Mutating a nanobody against a DUF5053 domain-containing protein

The binder covers a helical surface of a DUF5053 domain-containing protein from unclassified Parabacteroides, where aromatic and aliphatic side chains lie among charged and polar ones. All structures and outcomes here come from a computer model, so they are plausible predictions that no experiment has checked.

The target sequence is: MDIESLMQRMHAVTDENEKIQIESLIKKEFNTLSDIEKEIVRKEFCALWQKKIDHTAQILNEINIAQEIEEISKYLSLSRIAKDYFGKSREWLYQRIKGYNVNGKPAKFTDSERIKLSQVLADLSRKIKETSIRISS

The binder is a nanobody (VHH) with this starting sequence: QVQLQESGGGLVQPGGSLRLSCAASGFTFSRYGMRWYRQAPGEEREFVAFIGPYLGGTNYADSVKGRFTISRDNGKNTLYLQMNSLKPEDTAVYFCVALALFSPESWGQGTQVTVSS

The two are predicted to dock like this:
């Protein structure tokens, strides 16, 4: 039973009826295995599935961050934010916002950098609100 | 819309046991991998256990292997975590997480587990 091939087949199918047919076939083939073979297949399938899920979740999380900040970044000085808050260049910050490849790998924020970015945006939001209140008073 | 609700947390003495449940709705439960994470105050989230979709293979963090058992009932759309031989270091908020290849992670709100004398 070729686990990676089975995952590719399940992945490639978008039609619900075809998906159900493939799922049924996988269960049928699995049920023909000995108990020892079943445990080997379960372990391998589990490991590969976890690896694919973690990779996909990382990519989707990075895309979501870029989309969330892209609109507001048009109104911000990326140069000043990068330098003052991150100690980095404008290009470093821009690459991570856009998700561009750097040295063959997609640029991304670390967890600590994401937290800091959130804090920077919260601080800027507070300053904008205070200024708005002062102008209207 | 994916909905996950954890339950079964509480206060327990060292050496005790708890069984966590996670009720799931809004998606085809059997197609999702399910994971337990935990987070102690001031710490990063820590992987606890995973159970695969379809064939139900499991994987555990070394810190819980032999003490915790992840399981699922696809007929009841429920994920379980049986926690035995609990230690103070198991104290954390425990999160149920639903995982699919092409969907964002879906997280429950968490349930508190406290292990103290």
């Amino acid at each position: 039973m070729d686990i990676e091939s089975l995952m590719q087949r399940m992945h490639a199918v978008t039609d619900e009826n075809e998906k159900i047919q493939i799922e049924s076939l996988i269960k049928k083939e699995f049920n023909t295995l000995s108990d020892i073979e079943k445990e080997i297949v379960r372990k391998e399938f589990c490991a590969l599935w976890q690896k694919k899920i973690d990779h996909t979740a990382q990519i989707l999380n990075e895309i979501n961050i870029a989309q969330e900040i892209e609109e507001i970044s048009k109104y911000l000085s990326l140069s000043r934010i990068a330098k003052d808050y991150f100690g980095k260049s404008r290009e470093w910050l821009y690459q991570r916002i856009k998700g561009y490849n750097v040295n063959g790998k997609p640029a991304k924020f670390t967890d600590s950098e994401r937290i800091k970015l959130s804090q920077v945006l919260a601080d800027l939001s507070r300053k904008i609100k205070e200024t708005s209140i002062r102008i209207s008073s | 819309q994916v909905q996950l609700q954890e339950s079964g947390g509480g206060l327990v003495q060292p050496g005790g046991s708890l069984r966590l449940s996670c009720a799931a709705s809004g998606f085809t439960f059997s197609r999702y991998g399910m994971r337990w994470y935990r987070q102690a105050p001031g710490e990063e989230r820590e992987f606890v256990a995973f159970i695969g979709p379809y064939l139900g293979g499991t994987n555990y963090a070394d810190s819980v292997k032999g003490r915790f058992t992840i399981s699922r009932d696809n007929g009841k759309n429920t994920l379980y975590l049986q926690m035995n031989s609990l230690k103070p270091e198991d104290t954390a908020v425990y999160f149920c997480v639903a995982l699919a290849l092409f969907s964002p992670e879906s997280w429950g709100q968490g349930t508190q587990v406290t292990v103290s004398s």

Residues are numbered sequentially along each chain, not by an antibody scheme. Each round mutates the baseline, the best design so far, and is compared with it.

Round 1 makes the mutation Arg31Ile in the binder's CDR1 loop. Arg31 forms salt bridges with the target's Glu16 and Glu23, close to the like charge of Lys19. The mutation is predicted to impair binding severely, and the model cannot place the variant with confidence. Isoleucine is short and uncharged, so the likely cost is leaving both glutamates without their partner.

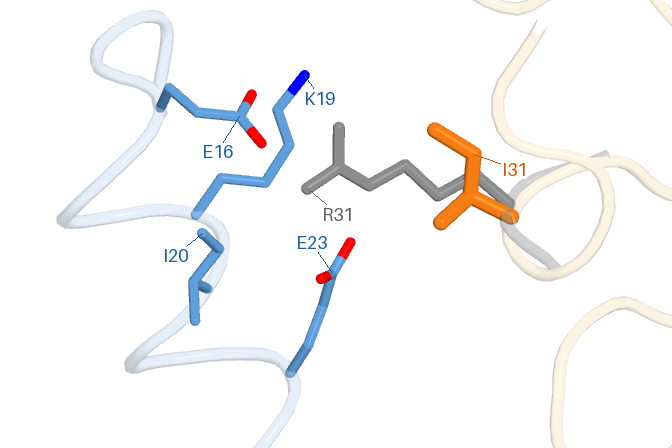
Arg31Ile overlaid on the earlier pose near Glu16, Lys19 and Glu23, with the old side chain gray, the new one orange and target residues blue. Throughout, dashed lines are the polar contacts of just the one model drawn; the text follows the consensus of the predictions, so the two can differ.

Round 2 combines Arg31Thr/Phe50Trp/Leu101Phe. Besides the charged pairs of Arg31, this involves Phe50 in CDR2, which rests on the target's Cys46 and Gln50, and Leu101 in CDR3, which meets target Trp49, Lys52 and Ile53 and hydrogen-bonds to Thr56 through the backbone. Predicted binding is greatly impaired, with no reliable pose. Losing the arginine might be enough, as in round 1, but the two larger rings cannot be judged separately.

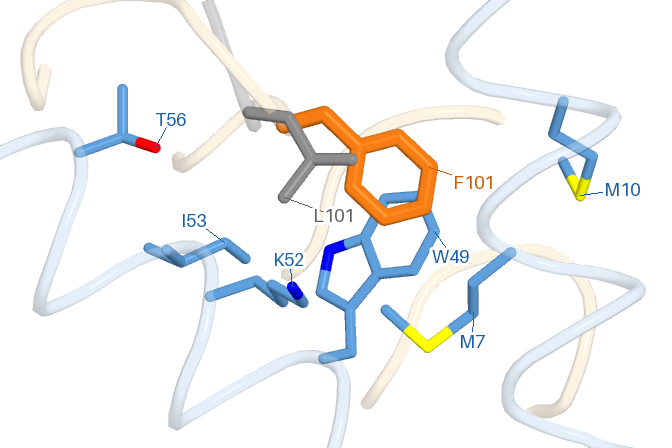
Leu101Phe overlaid on the earlier pose beside target Trp49, Lys52, Ile53 and Thr56.

Round 3 tries Tyr54Trp/Leu101Arg/Ser103Glu. Tyr54 in CDR2 lies against the target's Met10, Glu23, Phe45 and Trp49 and hydrogen-bonds to Glu23. Leu101 sits by target Trp49 and Lys52, while Ser103 only grazes Leu60. The combination is predicted to impair binding sharply and yields no dependable complex. Tryptophan lacks the tyrosine hydroxyl, and arginine would bring positive charge near Lys52; either could contribute.

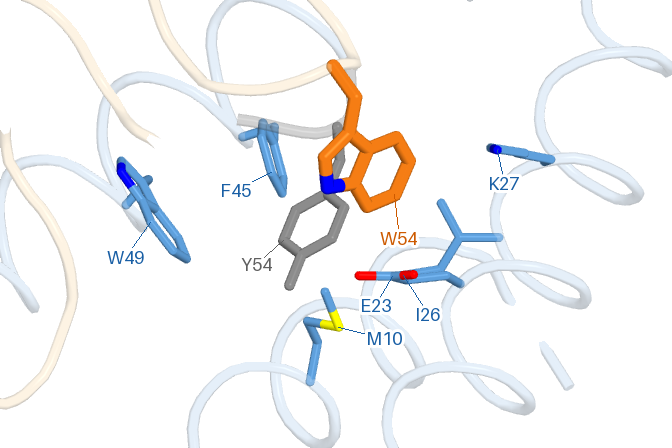
Tyr54Trp among target Met10, Glu23, Phe45 and Trp49.

Round 4 tests Leu101Trp alone, replacing the leucine that touches the target's Trp49, Lys52 and Ile53. Predicted binding is essentially unchanged. The tryptophan keeps Trp49, Lys52 and the backbone hydrogen bond to Thr56, and trades Ile53 for Met7 and His11. There appears to be room for a large ring, but no net reward, so the baseline keeps leucine.

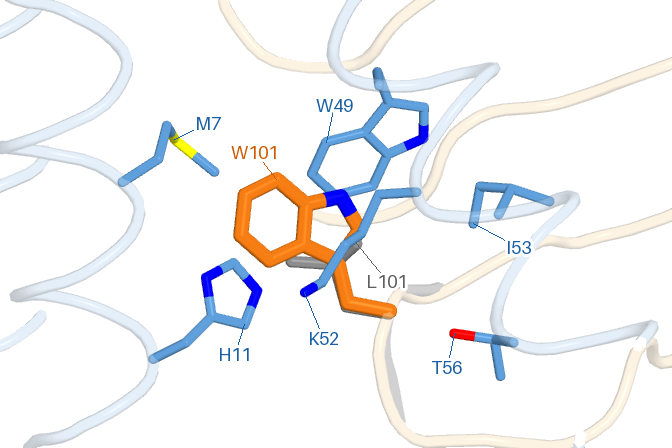
Leu101Trp with target Met7, His11, Trp49, Lys52 and Ile53.

Round 5 moves one position along CDR3 with Phe102Leu, where the phenylalanine leans on the target's His11. The model predicts about the same binding. Leucine touches target Gln119 instead, suggesting that the aromatic contact with His11 is replaceable. The mutation is not kept.

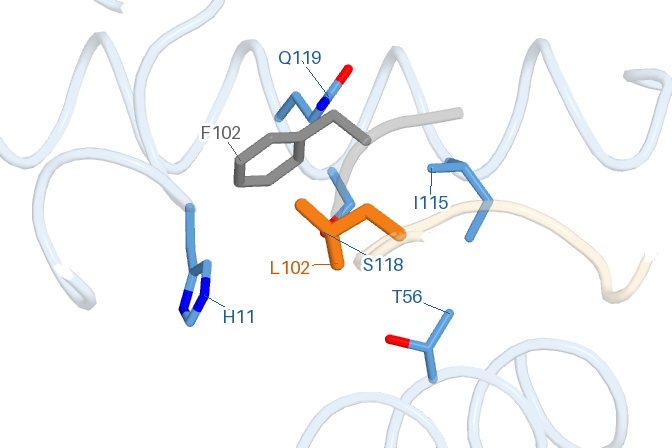
Phe102Leu near target His11 and Gln119.

Round 6 introduces Arg35Asp/Phe102His/Pro104Trp. The binder's Arg35 hydrogen-bonds to target Gln50 and forms a salt bridge with Asp54; Phe102 contacts His11, and Pro104 brushes Leu60. Binding is predicted to be heavily impaired, and the binder's position becomes uncertain. Charge reversal is a plausible cause, since one aspartate would face another, although the CDR3 mutations may share the blame.

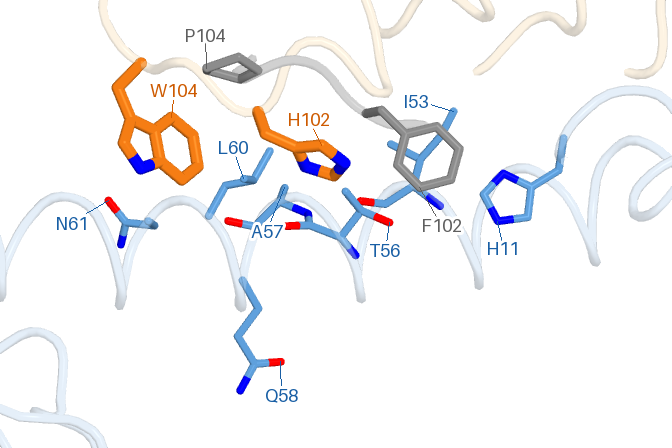
Phe102His and Pro104Trp overlaid on the earlier pose near target His11, Thr56 and Leu60.

Round 7 makes Leu55Arg in CDR2. The leucine nestles against the target's Phe30 and Phe45, with a backbone hydrogen bond to Arg42. This mutation is predicted to impair binding drastically, leaving no trustworthy pose. A charged side chain probably suits the aromatic patch poorly, especially with the positive Arg42 alongside.

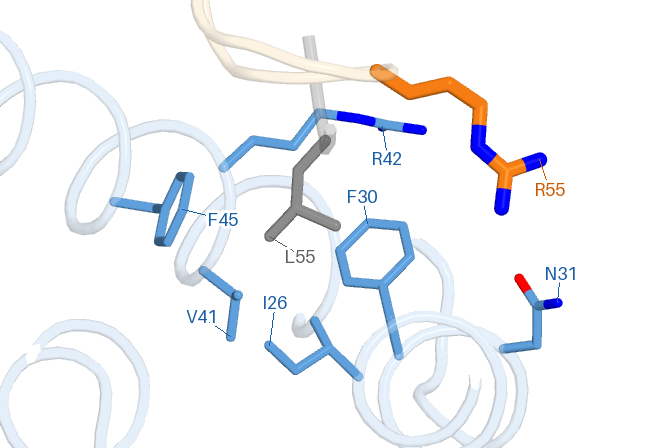
Leu55Arg overlaid on the earlier pose among target Phe30, Arg42 and Phe45.

Round 8 applies Gly33Pro/Leu101Phe/Phe102Leu. Gly33 in CDR1 lightly touches the target's Trp49, Leu101 lies against the same ring, and Phe102 meets His11. A large impairment of binding is predicted, without a settled pose. Phe102Leu was neutral alone and position 101 accepted tryptophan, so suspicion falls on the proline, which restricts the backbone far more than glycine. No round isolates it, however.

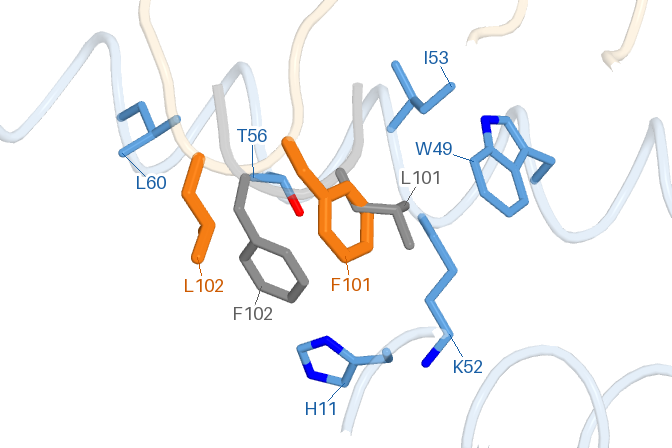
Leu101Phe and Phe102Leu overlaid on the earlier pose near target His11, Trp49 and Lys52.

Round 9 changes all three loops with Arg35Met/Pro53Ser/Leu99Phe. Arg35 pairs with the target's Gln50 and Asp54, Pro53 rests on Trp49, and Leu99 touches Ile53. These mutations are predicted to impair binding. The binder shifts: Met35 now meets target Ile53, Ser53 only skims Phe45 and Trp49, and Phe99 lies on Trp49 and Lys52.

Elsewhere, the binder's Leu101 gains target Phe45 and its Trp107 gains Leu60, while Phe50 loses Gln50, Tyr54 loses Trp49 and Leu101 loses Lys52. The new hydrophobic contacts seem not to repay the lost salt bridge and disturbed packing.

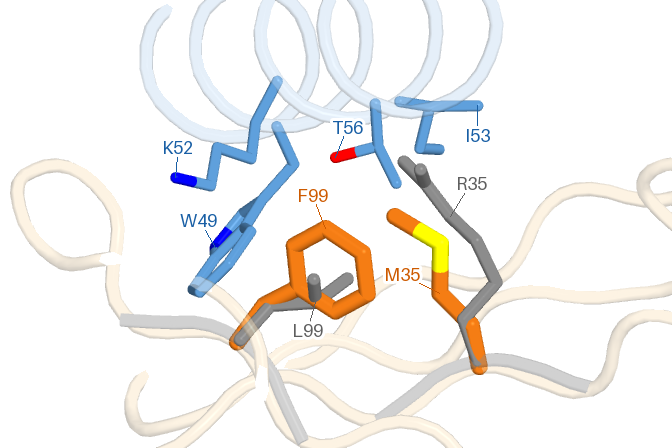
Arg35Met and Leu99Phe, with the old binder overlaid on the new pose, near target Trp49, Lys52 and Ile53.

Round 10 brings together Arg31His/Pro53Trp/Tyr54Leu. The original residues supply the salt bridges to target Glu16 and Glu23, a contact with Trp49, and the tyrosine's packing and hydrogen bond to Glu23. The model predicts severely impaired binding and finds no convincing arrangement. Histidine is mostly neutral and leucine has no hydroxyl, so Glu23 would probably lose both partners, while the tryptophan may crowd Trp49.

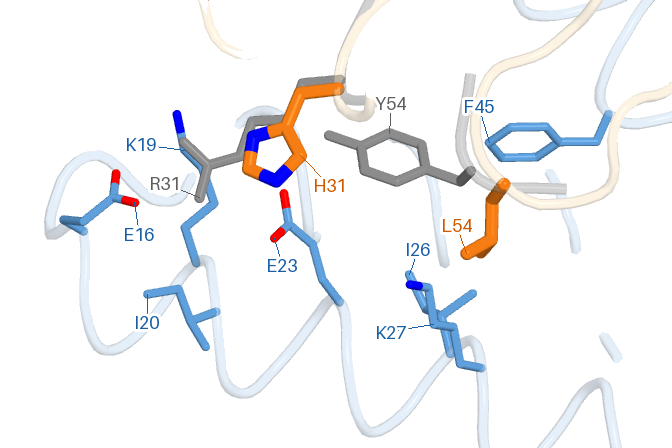
Tyr54Leu and Arg31His overlaid on the earlier pose near target Glu16, Glu23 and Phe45.

Round 11 tests Gly57Tyr, at a CDR2 glycine that makes only glancing contact with the target's Arg42 and Cys46. It is predicted to impair binding greatly, and no pose is well supported. Such slight contacts do not explain the result. The loop may need glycine's backbone freedom, or there may be no space for a ring.

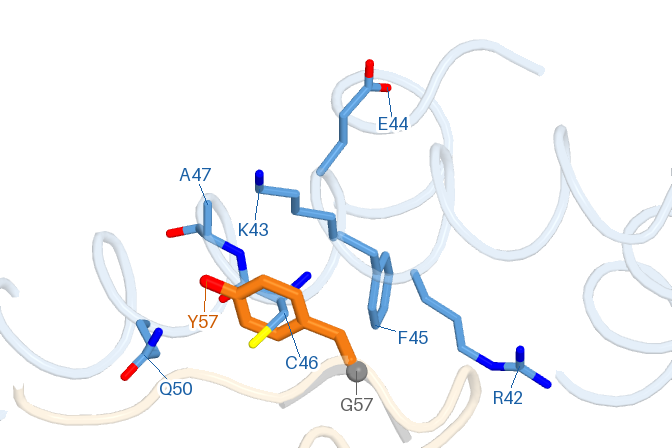
Gly57Tyr overlaid on the earlier pose near target Arg42 and Cys46.

Round 12 tries Arg35Tyr/Phe50Gln/Leu55Ile. Arg35 engages the target's Gln50 and Asp54, Phe50 covers Cys46 and Gln50, and Leu55 contacts Phe30 and Phe45. Predicted binding is much impaired, with the binder's placement unresolved. Losing a salt bridge and an aromatic contact together could account for this, so little can be concluded about the milder swap to isoleucine.

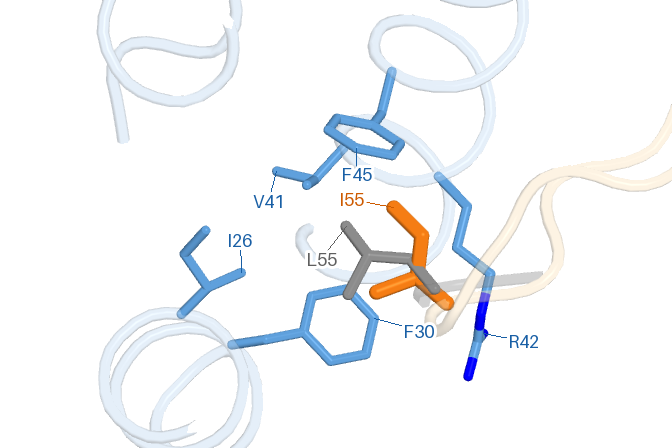
Leu55Ile overlaid on the earlier pose beside target Phe30, Arg42 and Phe45.

Round 13 makes Phe102Asn, replacing the ring that leans on the target's His11. The mutation is predicted to improve binding. Asn102 hydrogen-bonds to both the side chain and the backbone of His11, and also touches target Gln119. Since leucine made no difference here, the gain probably comes from the amide, which can form bonds that neither hydrophobic side chain offers. This design becomes the baseline.

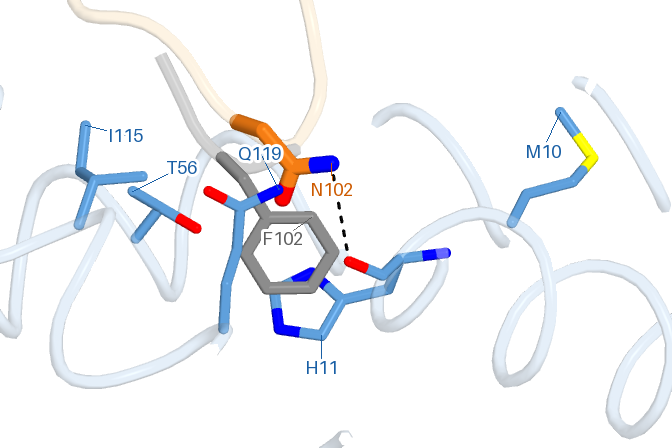
Phe102Asn with target His11 and Gln119.

Round 14 adds Leu55Pro/Gly56Asp/Pro104Ala. In the new baseline, Leu55 contacts the target's Ile26, Phe30 and Phe45 and keeps its backbone bond to Arg42. Gly56 grazes Arg42, and Pro104 lies against target Asp111 and Ile115. The set is predicted to impair binding markedly and gives no credible pose. Proline could both bend CDR2 and leave the hydrophobic patch underfilled, though its effect is not isolated.

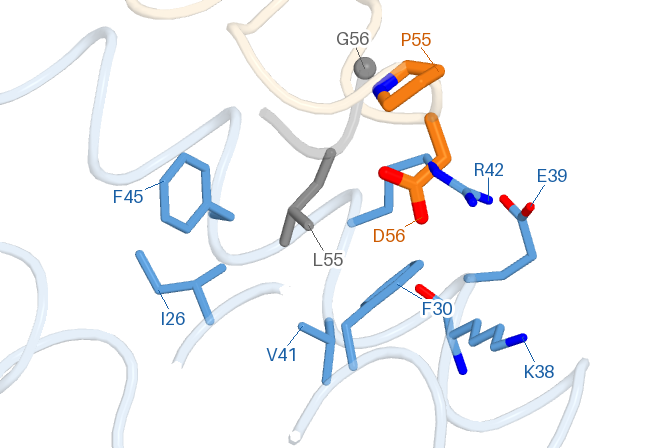
Leu55Pro and Gly56Asp overlaid on the earlier pose near target Ile26, Phe30, Arg42 and Phe45.

Round 15 tests Pro53Ile, changing the CDR2 proline that rests on the target's Trp49. Binding is predicted to be strongly impaired, and the model cannot settle on a complex. Isoleucine is also hydrophobic, so the proline's compact ring or its hold on the loop's shape is probably what matters. That reading also fits the earlier variants carrying serine or tryptophan here.

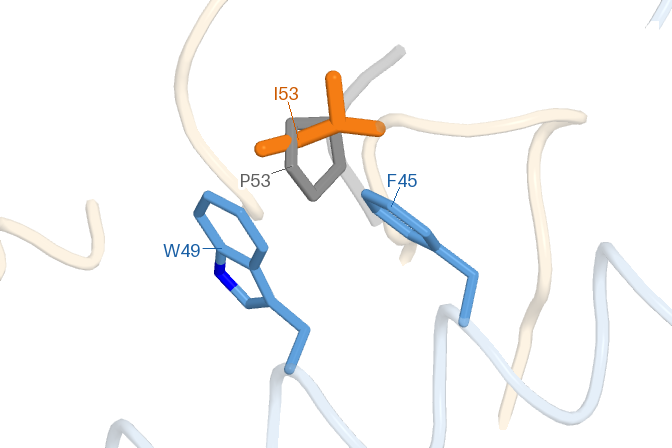
Pro53Ile overlaid on the earlier pose beside target Phe45 and Trp49.

Round 16 introduces Gly56Glu/Ala100Glu/Pro104Arg. Gly56 just reaches the target's Arg42, Ala100 skims Trp49 and Ile53, and Pro104 contacts Asp111 and Ile115. Together they are predicted to improve binding, and all three are kept. Glu56 and Glu100 make only slight contact with target Arg42 and Ile53, respectively, while Arg104 lies against Leu60.

The binder's Arg31 also gains contact with target Lys19, and Leu101 recovers a backbone hydrogen bond to Thr56 that the previous baseline lacked. None of the new charges forms a salt bridge with the target, so the contacts explain the gain only partly. A better seating of the loops is possible, but no one mutation can take the credit.

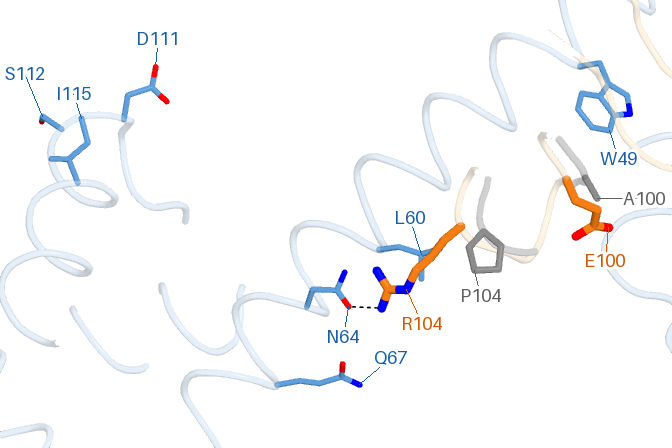
Pro104Arg and Ala100Glu near target Trp49, Leu60, Asp111 and Ile115.

The best design overall carries Gly56Glu/Ala100Glu/Phe102Asn/Pro104Arg. It is predicted to bind far better than the starting nanobody, although the model is only moderately confident of its interface.

Its sequence is: QVQLQESGGGLVQPGGSLRLSCAASGFTFSRYGMRWYRQAPGEEREFVAFIGPYLEGTNYADSVKGRFTISRDNGKNTLYLQMNSLKPEDTAVYFCVALELNSRESWGQGTQVTVSS

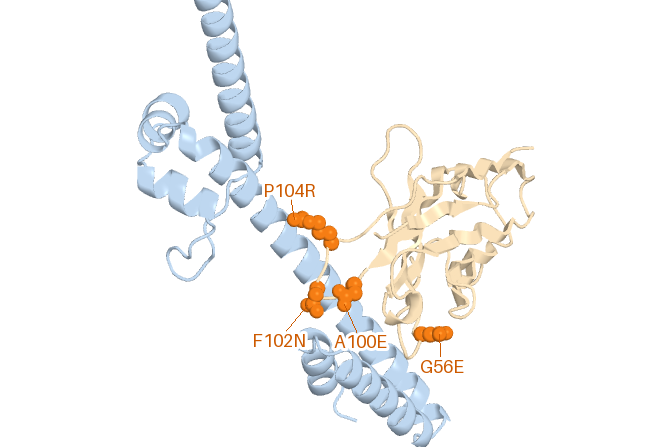
The final complex, with the target pale blue, the binder pale orange and the mutated side chains as orange spheres.

On this target, the predictions favor a hydrophobic center flanked by charged anchors. The binder's Arg31 pairs with target Glu16 and Glu23, and its Arg35 with Gln50 and Asp54. Between them, compact Pro53 meets Trp49, Tyr54 offers both a ring and a hydrogen bond to Glu23, and Leu55 covers Ile26, Phe30 and Phe45. Phe50 and Leu99 add packing on target Ile53. The evidence for Arg35, Phe50, Tyr54 and Leu99 is less direct, because they were changed only in combinations.

In CDR3, the predictions favor leucine or, about equally, tryptophan at position 101, and a small hydrogen-bonding amide at 102 facing target His11. Glu56, Glu100 and Arg104 are favored as a set. They argue against removing either anchoring arginine, replacing Pro53, putting a positive charge at 55 or adding a bulky ring at Gly57, however little that glycine appears to touch.